# Mutating a nanobody against a DUF192 domain-containing protein

Target, a DUF192 domain-containing protein: MARRWRDGAATLRTPQAEVPLRVAASYRARTRGLLGETGIEGALLLTPASSVHTVRMRFAIDVAYLDLKLRVVAVRTMRPGRIGRPRLLARHVLEAEAGALARWGVRRGVTLEVG

Starting nanobody, numbered sequentially along the chain: DVQLVESGGGLVQPGGSLRLSCAASGQTFSLHFMGWFRQAPGKEREFIGGIDLFGIGTYYAVSVKGRFTISRDNSKNTLYLQMNSLRPEDTAVYYCAAGPGYGGLGEEFYDYWGQGTLVTVSS

Computed backbone of the complex, before any changes:
């Protein structure tokens, strides 16, 4: 059965880190994303999502596209004012401070945990 | 909330063309990834195409690529589907859908839906 996601705080676990995670699952939370913010502590998980944009954002981010099982299918760094294309296998998008995903060992093929 | 209303459906002969419109009201249209779906009688609803916030990225199902064109006019809060070289297999109710700017290529990425407009392709 597919996991039922709800807005709120969680923990992202990667091979090299445990970090605070915010989950944006509702329409309102996914619409807001990181709009109006000047940075991010930890990470933001958008679900469901298979694309990402940085329109009207104030800072660059790292983005990981995750499949249904939280396996990383792609990682990108995005400057403000950009639109990323949808990925066929992506069901979640993870956003973090630029450079953070590399520090946490988040790369293609890695499976992440959310708790 | 976003409210979506499709128009422009009707009866058309094979090989013909038809342009569908989707008028949006409510929350800011320009912040939405928009999609077109269709449902033929007795079949599941299928994704036929999508368009990003600026209309730069467009995406199409294989069954319609090269024949259908999606566009949007953010100043008029309107999404369009130009359908050319229509075939009987294109007969369906056509739906527009809106999601936050983090949309995708399947129903699960869209939160708001229109009521649909019927397109019938028949000789």
């Amino acid at each position: 059965m597919a996991r039922r996601w709800r807005d709120g705080a969680a923990t992202l676990r990667t091979p090299q880190a445990e970090v605070p995670l915010r989950v944006a699952a509702s329409y309102r939370a996914r619409t807001r994303g990181l709009l109006g913010e000047t940075g991010i502590e930890g990470a933001l998980l958008l679900t469901p999502a298979s694309s990402v944009h940085t329109v009207r954002m104030r800072f660059a981010i790292d983005v990981a596209y995750l499949d249904l099982k939280l396996r990383v299918v792609a990682v990108r760094t995005m400057r403000p004012g950009r639109i990323g294309r949808p990925r066929l296998l992506a069901r979640h998008v993870l956003e973090a401070e630029a450079g953070a995903l590399a520090r946490w060992g988040v790369r293609r093929g890695v499976t992440l945990e959310v708790g | 909330d976003v409210q979506l209303v499709e128009s422009g459906g009707g009866l058309v002969q094979p090989g013909g063309s038809l342009r569908l419109s989707c008028a949006a009201s409510g929350q800011t249209f320009s912040l939405h990834f928009m999609g077109w779906f269709r449902q033929a009688p007795g079949k599941e609803r299928e994704f036929i195409g999508g368009i990003d916030l600026f209309g730069i990225g467009t995406y199409y199902a294989v069954s319609v690529k090269g024949r259908f064109t999606i566009s949007r006019d953010n100043s008029k809060n309107t999404l369009y589907l130009q359908m050319n070289s229509l075939r009987p297999e294109d007969t369906a109710v056509y739906y527009c859908a809106a999601g936050p700017g983090y949309g995708g290529l399947g129903e699960e990425f869209y939160d708001y839906w229109g009521q649909g407009t019927l397109v019938t392709v028949s000789s």

All structures and binding effects here are computed estimates, and none has been tested by experiment.

## CDR3 and its CDR2 neighbor

Q: Binder Tyr112, in CDR3, rests against Tyr27 on a target helix. What does Y112W do?

A: Predicted affinity increases, and this mutant becomes the parent, the design that later mutants are built on and compared with. Trp112 still meets Tyr27, perhaps covering it better with its larger ring, although binder Leu105 loses contact with target Pro86.

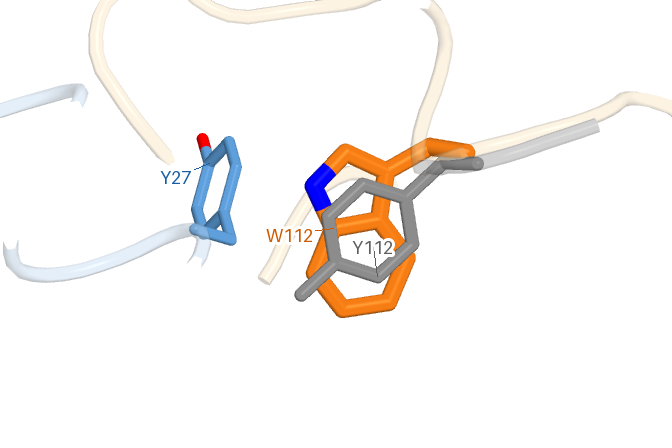
Y112W beside target Tyr27, with the old side chain gray, the new one orange and the target blue. Each close-up shows one of several predicted models, with close polar atoms joined by dashes; the text follows the consensus of the predictions, so the two can differ.

Q: In CDR3, Gly104 grazes target Ser50 and Pro86, Glu108 forms a salt bridge with target Arg91, and Trp112 meets target Tyr27. What follows from G104F+E108D+W112Y?

A: The combination is predicted to be strongly deleterious, and no reliable complex is modeled. Undoing the tryptophan gain probably contributes, and phenylalanine may crowd the loop, but the effects cannot be separated.

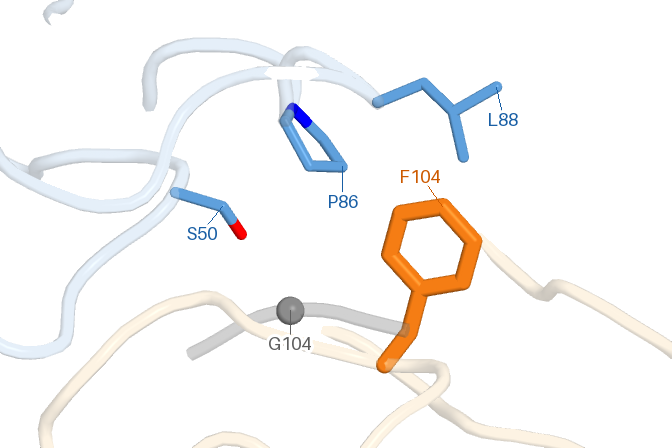
G104F with target Ser50, Pro86 and Leu88.

Q: CDR2's Phe54 touches target Val55 and Ile83. In CDR3, Gly99 has no consistent partner, while Tyr102 contacts target Arg30, Leu46, Ala49, Ser51, Val52 and His53 and shares a backbone hydrogen bond with Ser50. How does F54L+G99Q+Y102S fare?

A: It is predicted to boost binding and becomes the parent. Leu54 keeps Ile83, Gln99 has no consistent partner either, and Ser102 bonds backbone to backbone with both Ser50 and Ser51. Binder Leu53 also reaches Ile83, and Leu105 regains target Pro86. Better backbone pairing may outweigh the lost tyrosine contacts, though no single mutation can be credited.

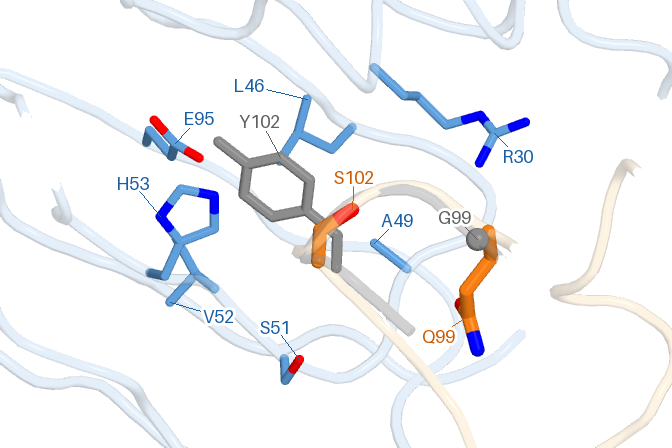
Y102S and G99Q with target Arg30, Leu46, Ala49, Ser51, Val52, His53 and Glu95.

Q: The backbone of binder Gly103, in CDR3, hydrogen-bonds to Ser50 and Ser51 in a target loop. What happens with G103D?

A: Predicted affinity decreases sharply, and the binder cannot be placed with confidence. Such a close backbone approach probably leaves little room for a charged side chain, or requires a bend that favors glycine.

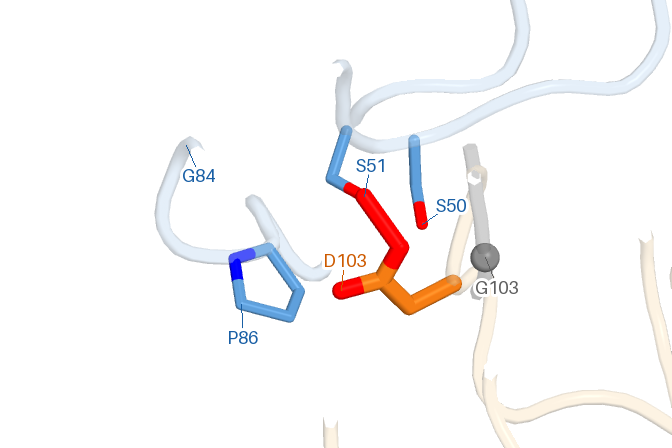
G103D with target Ser50, Ser51, Gly84 and Pro86.

## The helical face around target Tyr27

Q: CDR3's Pro100 lies against target Tyr27, Arg30 and Thr31. Binder Asp111 pairs with the charge of Arg30 and, like Trp112, touches Tyr27. What is the effect of P100N+D111E+W112V?

A: This mutant is predicted to diminish binding greatly. There is no dependable structure to inspect, but removing two rings and lengthening the acid plausibly disrupts the fit to the helix.

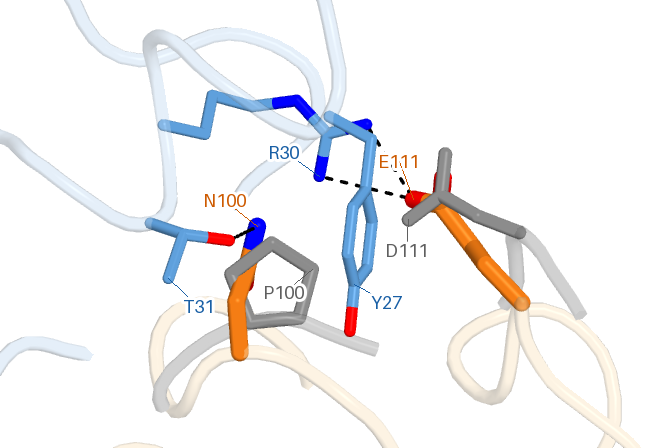
P100N and D111E with target Tyr27, Arg30 and Thr31.

Q: His32, in CDR1, both leans on target Tyr27 and hydrogen-bonds to it. What about H32N?

A: The mutation is predicted to be beneficial and is carried forward in the parent. Asn32 keeps both interactions, while framework Val2 now touches Tyr27 and CDR1's Thr28 hydrogen-bonds to it. Binder Leu31 also reaches target Leu35. The smaller amide may let this side of the nanobody settle closer.

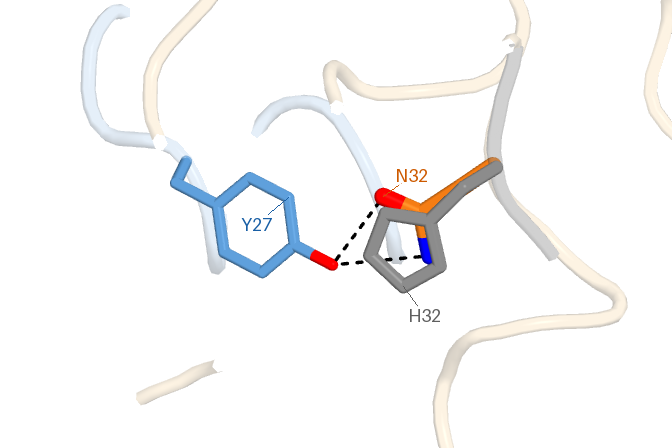
H32N beside target Tyr27.

## CDR3 at target Ser50, Ser51 and Arg91

Q: Binder Ser102 pairs its backbone with those of target Ser50 and Ser51. How does S102E compare?

A: It is predicted to be highly deleterious, with no trustworthy binding arrangement. A likely cause is the cost of burying a negative charge near nonpolar target residues such as Leu46 and Val52.

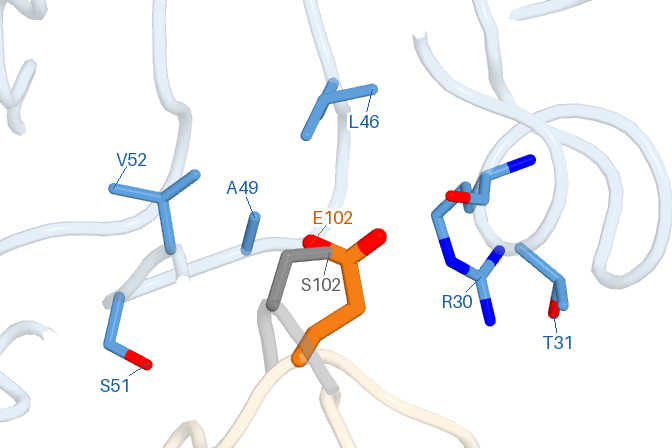
S102E with target Arg30, Thr31, Leu46, Ala49, Ser51 and Val52.

Q: Binder Glu108 forms a salt bridge with Arg91 on a target strand. What does E108Q, which removes the charge, do?

A: The change is predicted to be neutral, and the parent stays. Gln108 only brushes target Pro48 and Arg91, while binder Phe109 loses Arg91 and binder Leu31 loses target Arg56. The bridge seems to add little, as is common when water competes for the charges.

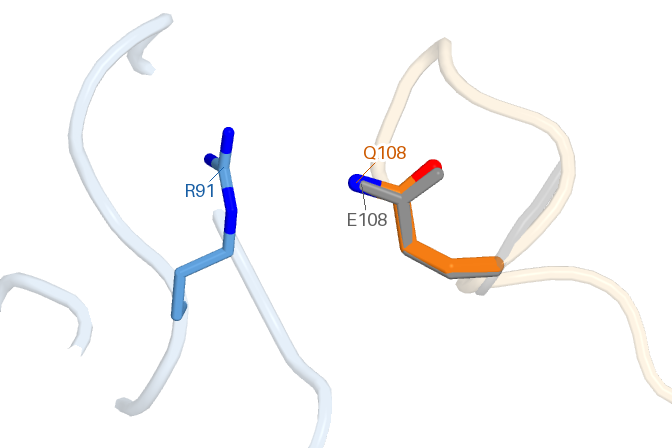
E108Q beside target Arg91.

Q: Back at binder Ser102, the backbone partner of target Ser50 and Ser51, what comes of S102W?

A: Predicted affinity decreases steeply. Trp102 touches target Ser51, Val52, His53 and Ile83, but its backbone pairing is gone. Binder Gly103 also loses a bond to Ser51, and binder Phe33 leaves target Pro86. Tyrosine here kept a backbone bond, so the still larger indole may be what pushes the loop out of register.

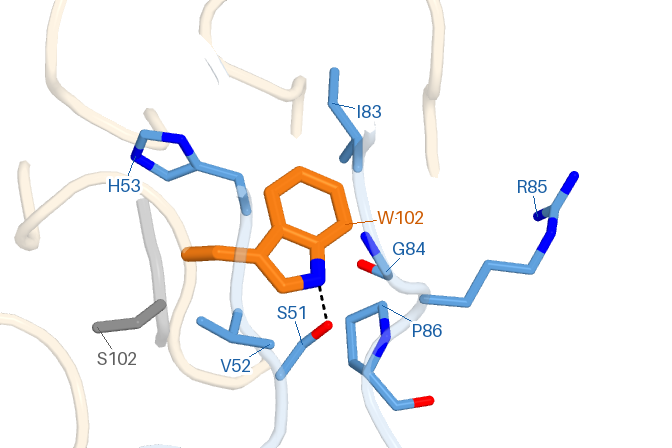
S102W with target Ser51 to His53 and Ile83 to Pro86.

## Around target His53 and Ile83

Q: CDR2's Asp52 sits against Ile83 in a target loop. What is the result of D52S?

A: It is predicted to diminish binding. Ser52 scarcely reaches Ile83, and binder Leu31 loses target Leu35. Serine may simply be too short to fill the space.

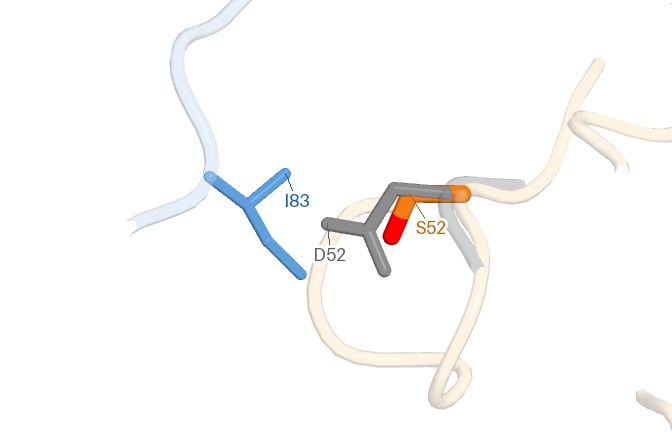
D52S beside target Ile83.

Q: Binder Thr28 hydrogen-bonds to target Tyr27, CDR2's Leu53 nestles among target His53, Val55 and Ile83, and binder Ser102 pairs with target Ser50 and Ser51. How does T28V+L53Q+S102L do?

A: Predicted affinity decreases greatly, and the modeled placement is uncertain. The mutant removes a bonding hydroxyl, puts an amide on a largely nonpolar patch and adds bulk beside the paired backbones, any of which could be responsible.

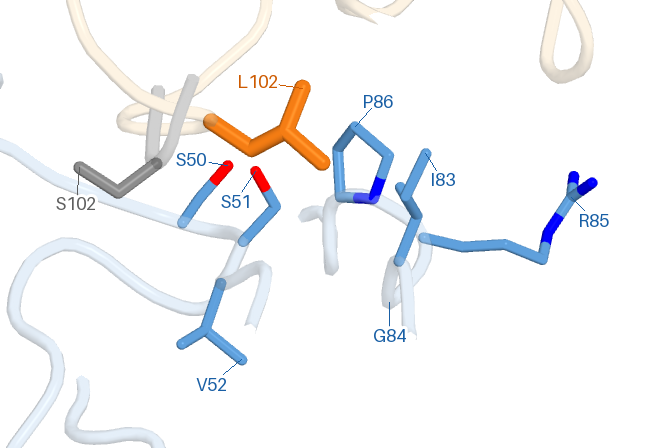
S102L, laid onto the parent's pose, with target Ser50 to Val52 and Ile83 to Pro86.

Q: CDR3's Gly101 uses its backbone to hydrogen-bond with target Ser51. What does G101H change?

A: The mutation is predicted to be deleterious. His101 meets target His53 and Ile83 and bonds to the backbone of Gly84, while binder Gly104 gains a bond to target Ser50. However, position 101 gives up Ser51, as does the backbone-to-backbone bond from binder Gly103. Binder Phe33 and Leu54 also lose target Pro86 and Val55, respectively. The new contacts apparently do not repay the rearrangement.

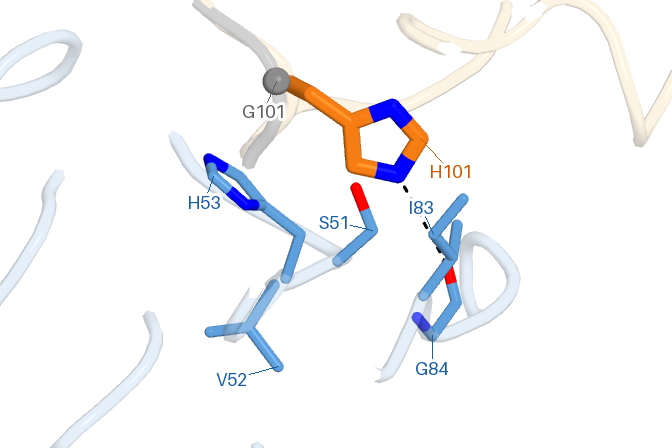
G101H with target Ser51, Val52, His53, Ile83 and Gly84.

## The C-terminal side of CDR3

Q: Binder Phe109 spans target Pro48, Ala49, Ser50 and Arg91. How does F109I compare?

A: A large decrease in affinity is predicted. Ile109 keeps only Pro48, binder Leu31 loses target Leu35 and Arg56, and binder Leu53 loses target Val55. Being hydrophobic seems insufficient here, since a short, branched side chain cannot cover the same surface as a flat ring.

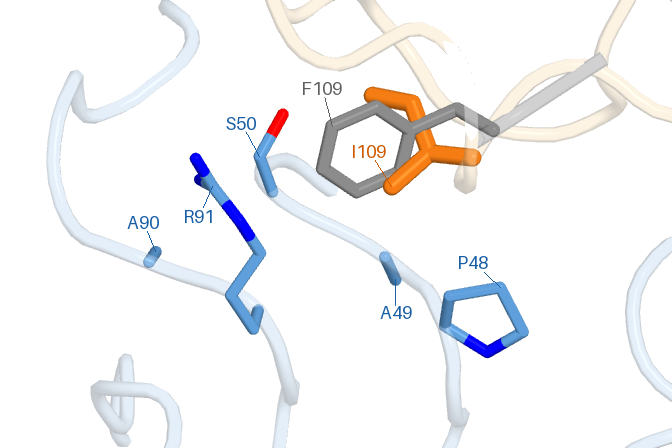
F109I with target Pro48, Ala49, Ser50, Ala90 and Arg91.

Q: Binder Asp111 touches target Tyr27 and forms a salt bridge with Arg30. What happens when D111E adds one methylene group?

A: It is predicted to diminish binding severely. The salt bridge survives, but neither Glu111 nor binder Asn32 lies snugly against Tyr27. This suggests that aspartate's length lets the charge pair and the close packing coexist.

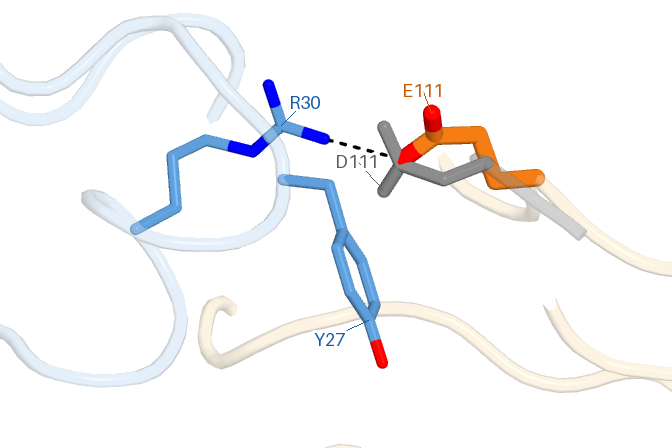
D111E with target Tyr27 and Arg30.

## Binder Leu53 and the nearby CDR3 backbone

Q: Binder Leu53 contacts target His53, Val55 and Ile83. What does L53P do?

A: Predicted affinity decreases. Pro53 retains only a glancing contact with His53, probably because its ring lacks leucine's reach and constrains the CDR2 backbone.

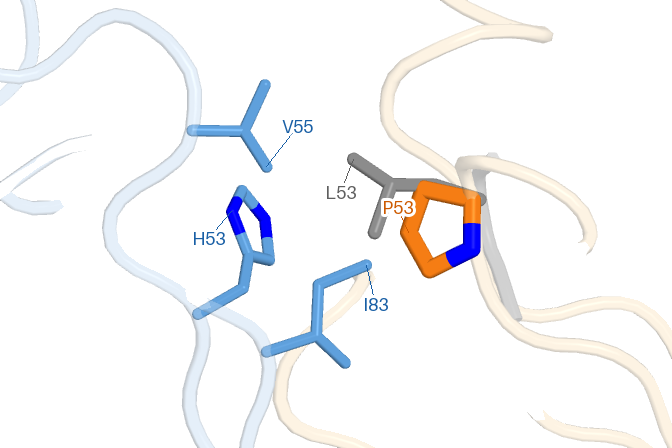
L53P with target His53, Val55 and Ile83.

Q: With Leu53 on that same patch, binder Gly101 bonded to target Ser51, and binder Ser102 to both Ser50 and Ser51, what is the outcome of L53P+G101H+S102W?

A: The trio is predicted to be strongly deleterious and yields no credible complex. Each mutation is unfavorable alone, and nothing suggests that they compensate for one another.

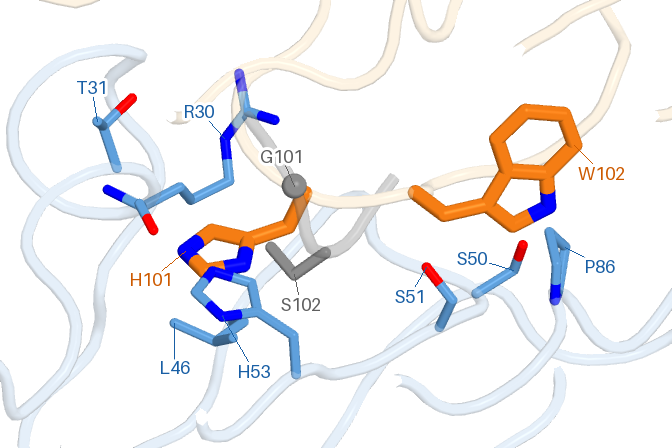
S102W and G101H, laid onto the parent's pose, with target Arg30, Thr31, Leu46, Ser50, Ser51, His53 and Pro86.

## The whole interface

The best design carries H32N+F54L+G99Q+Y102S+Y112W. Its interface is modeled confidently, and its predicted binding is far better than the starting nanobody's.

Its sequence: DVQLVESGGGLVQPGGSLRLSCAASGQTFSLNFMGWFRQAPGKEREFIGGIDLLGIGTYYAVSVKGRFTISRDNSKNTLYLQMNSLRPEDTAVYYCAAQPGSGGLGEEFYDWWGQGTLVTVSS

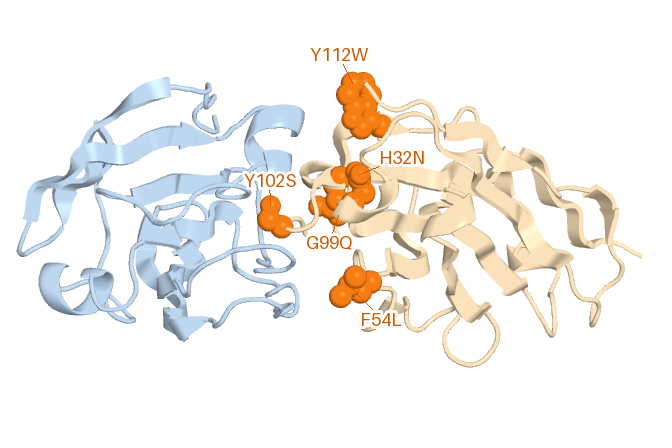
The final complex, with the target pale blue, the binder pale orange and the side chains that differ from the start as orange spheres.

Along target Ser50 and Ser51, the predictions favor backbone hydrogen bonds from a compact binder stretch, Gly101, Ser102 and Gly103. Acids at 102 or 103 are best avoided, as are histidine at 101 and tryptophan at 102, which trade those bonds for side-chain contacts.

At the target helix, they favor surrounding Tyr27 with a small amide at binder position 32, a large aromatic at 112 and the retained Pro100. Position 111 suits aspartate rather than the longer glutamate as the partner for target Arg30.

Elsewhere, they favor a flat ring at binder 109 over target Pro48 to Ser50, leucine's nonpolar reach at 53 toward target His53, Val55 and Ile83, and aspartate over serine at 52. Shortening these side chains is predicted to diminish binding, whereas the charge at binder 108 appears dispensable.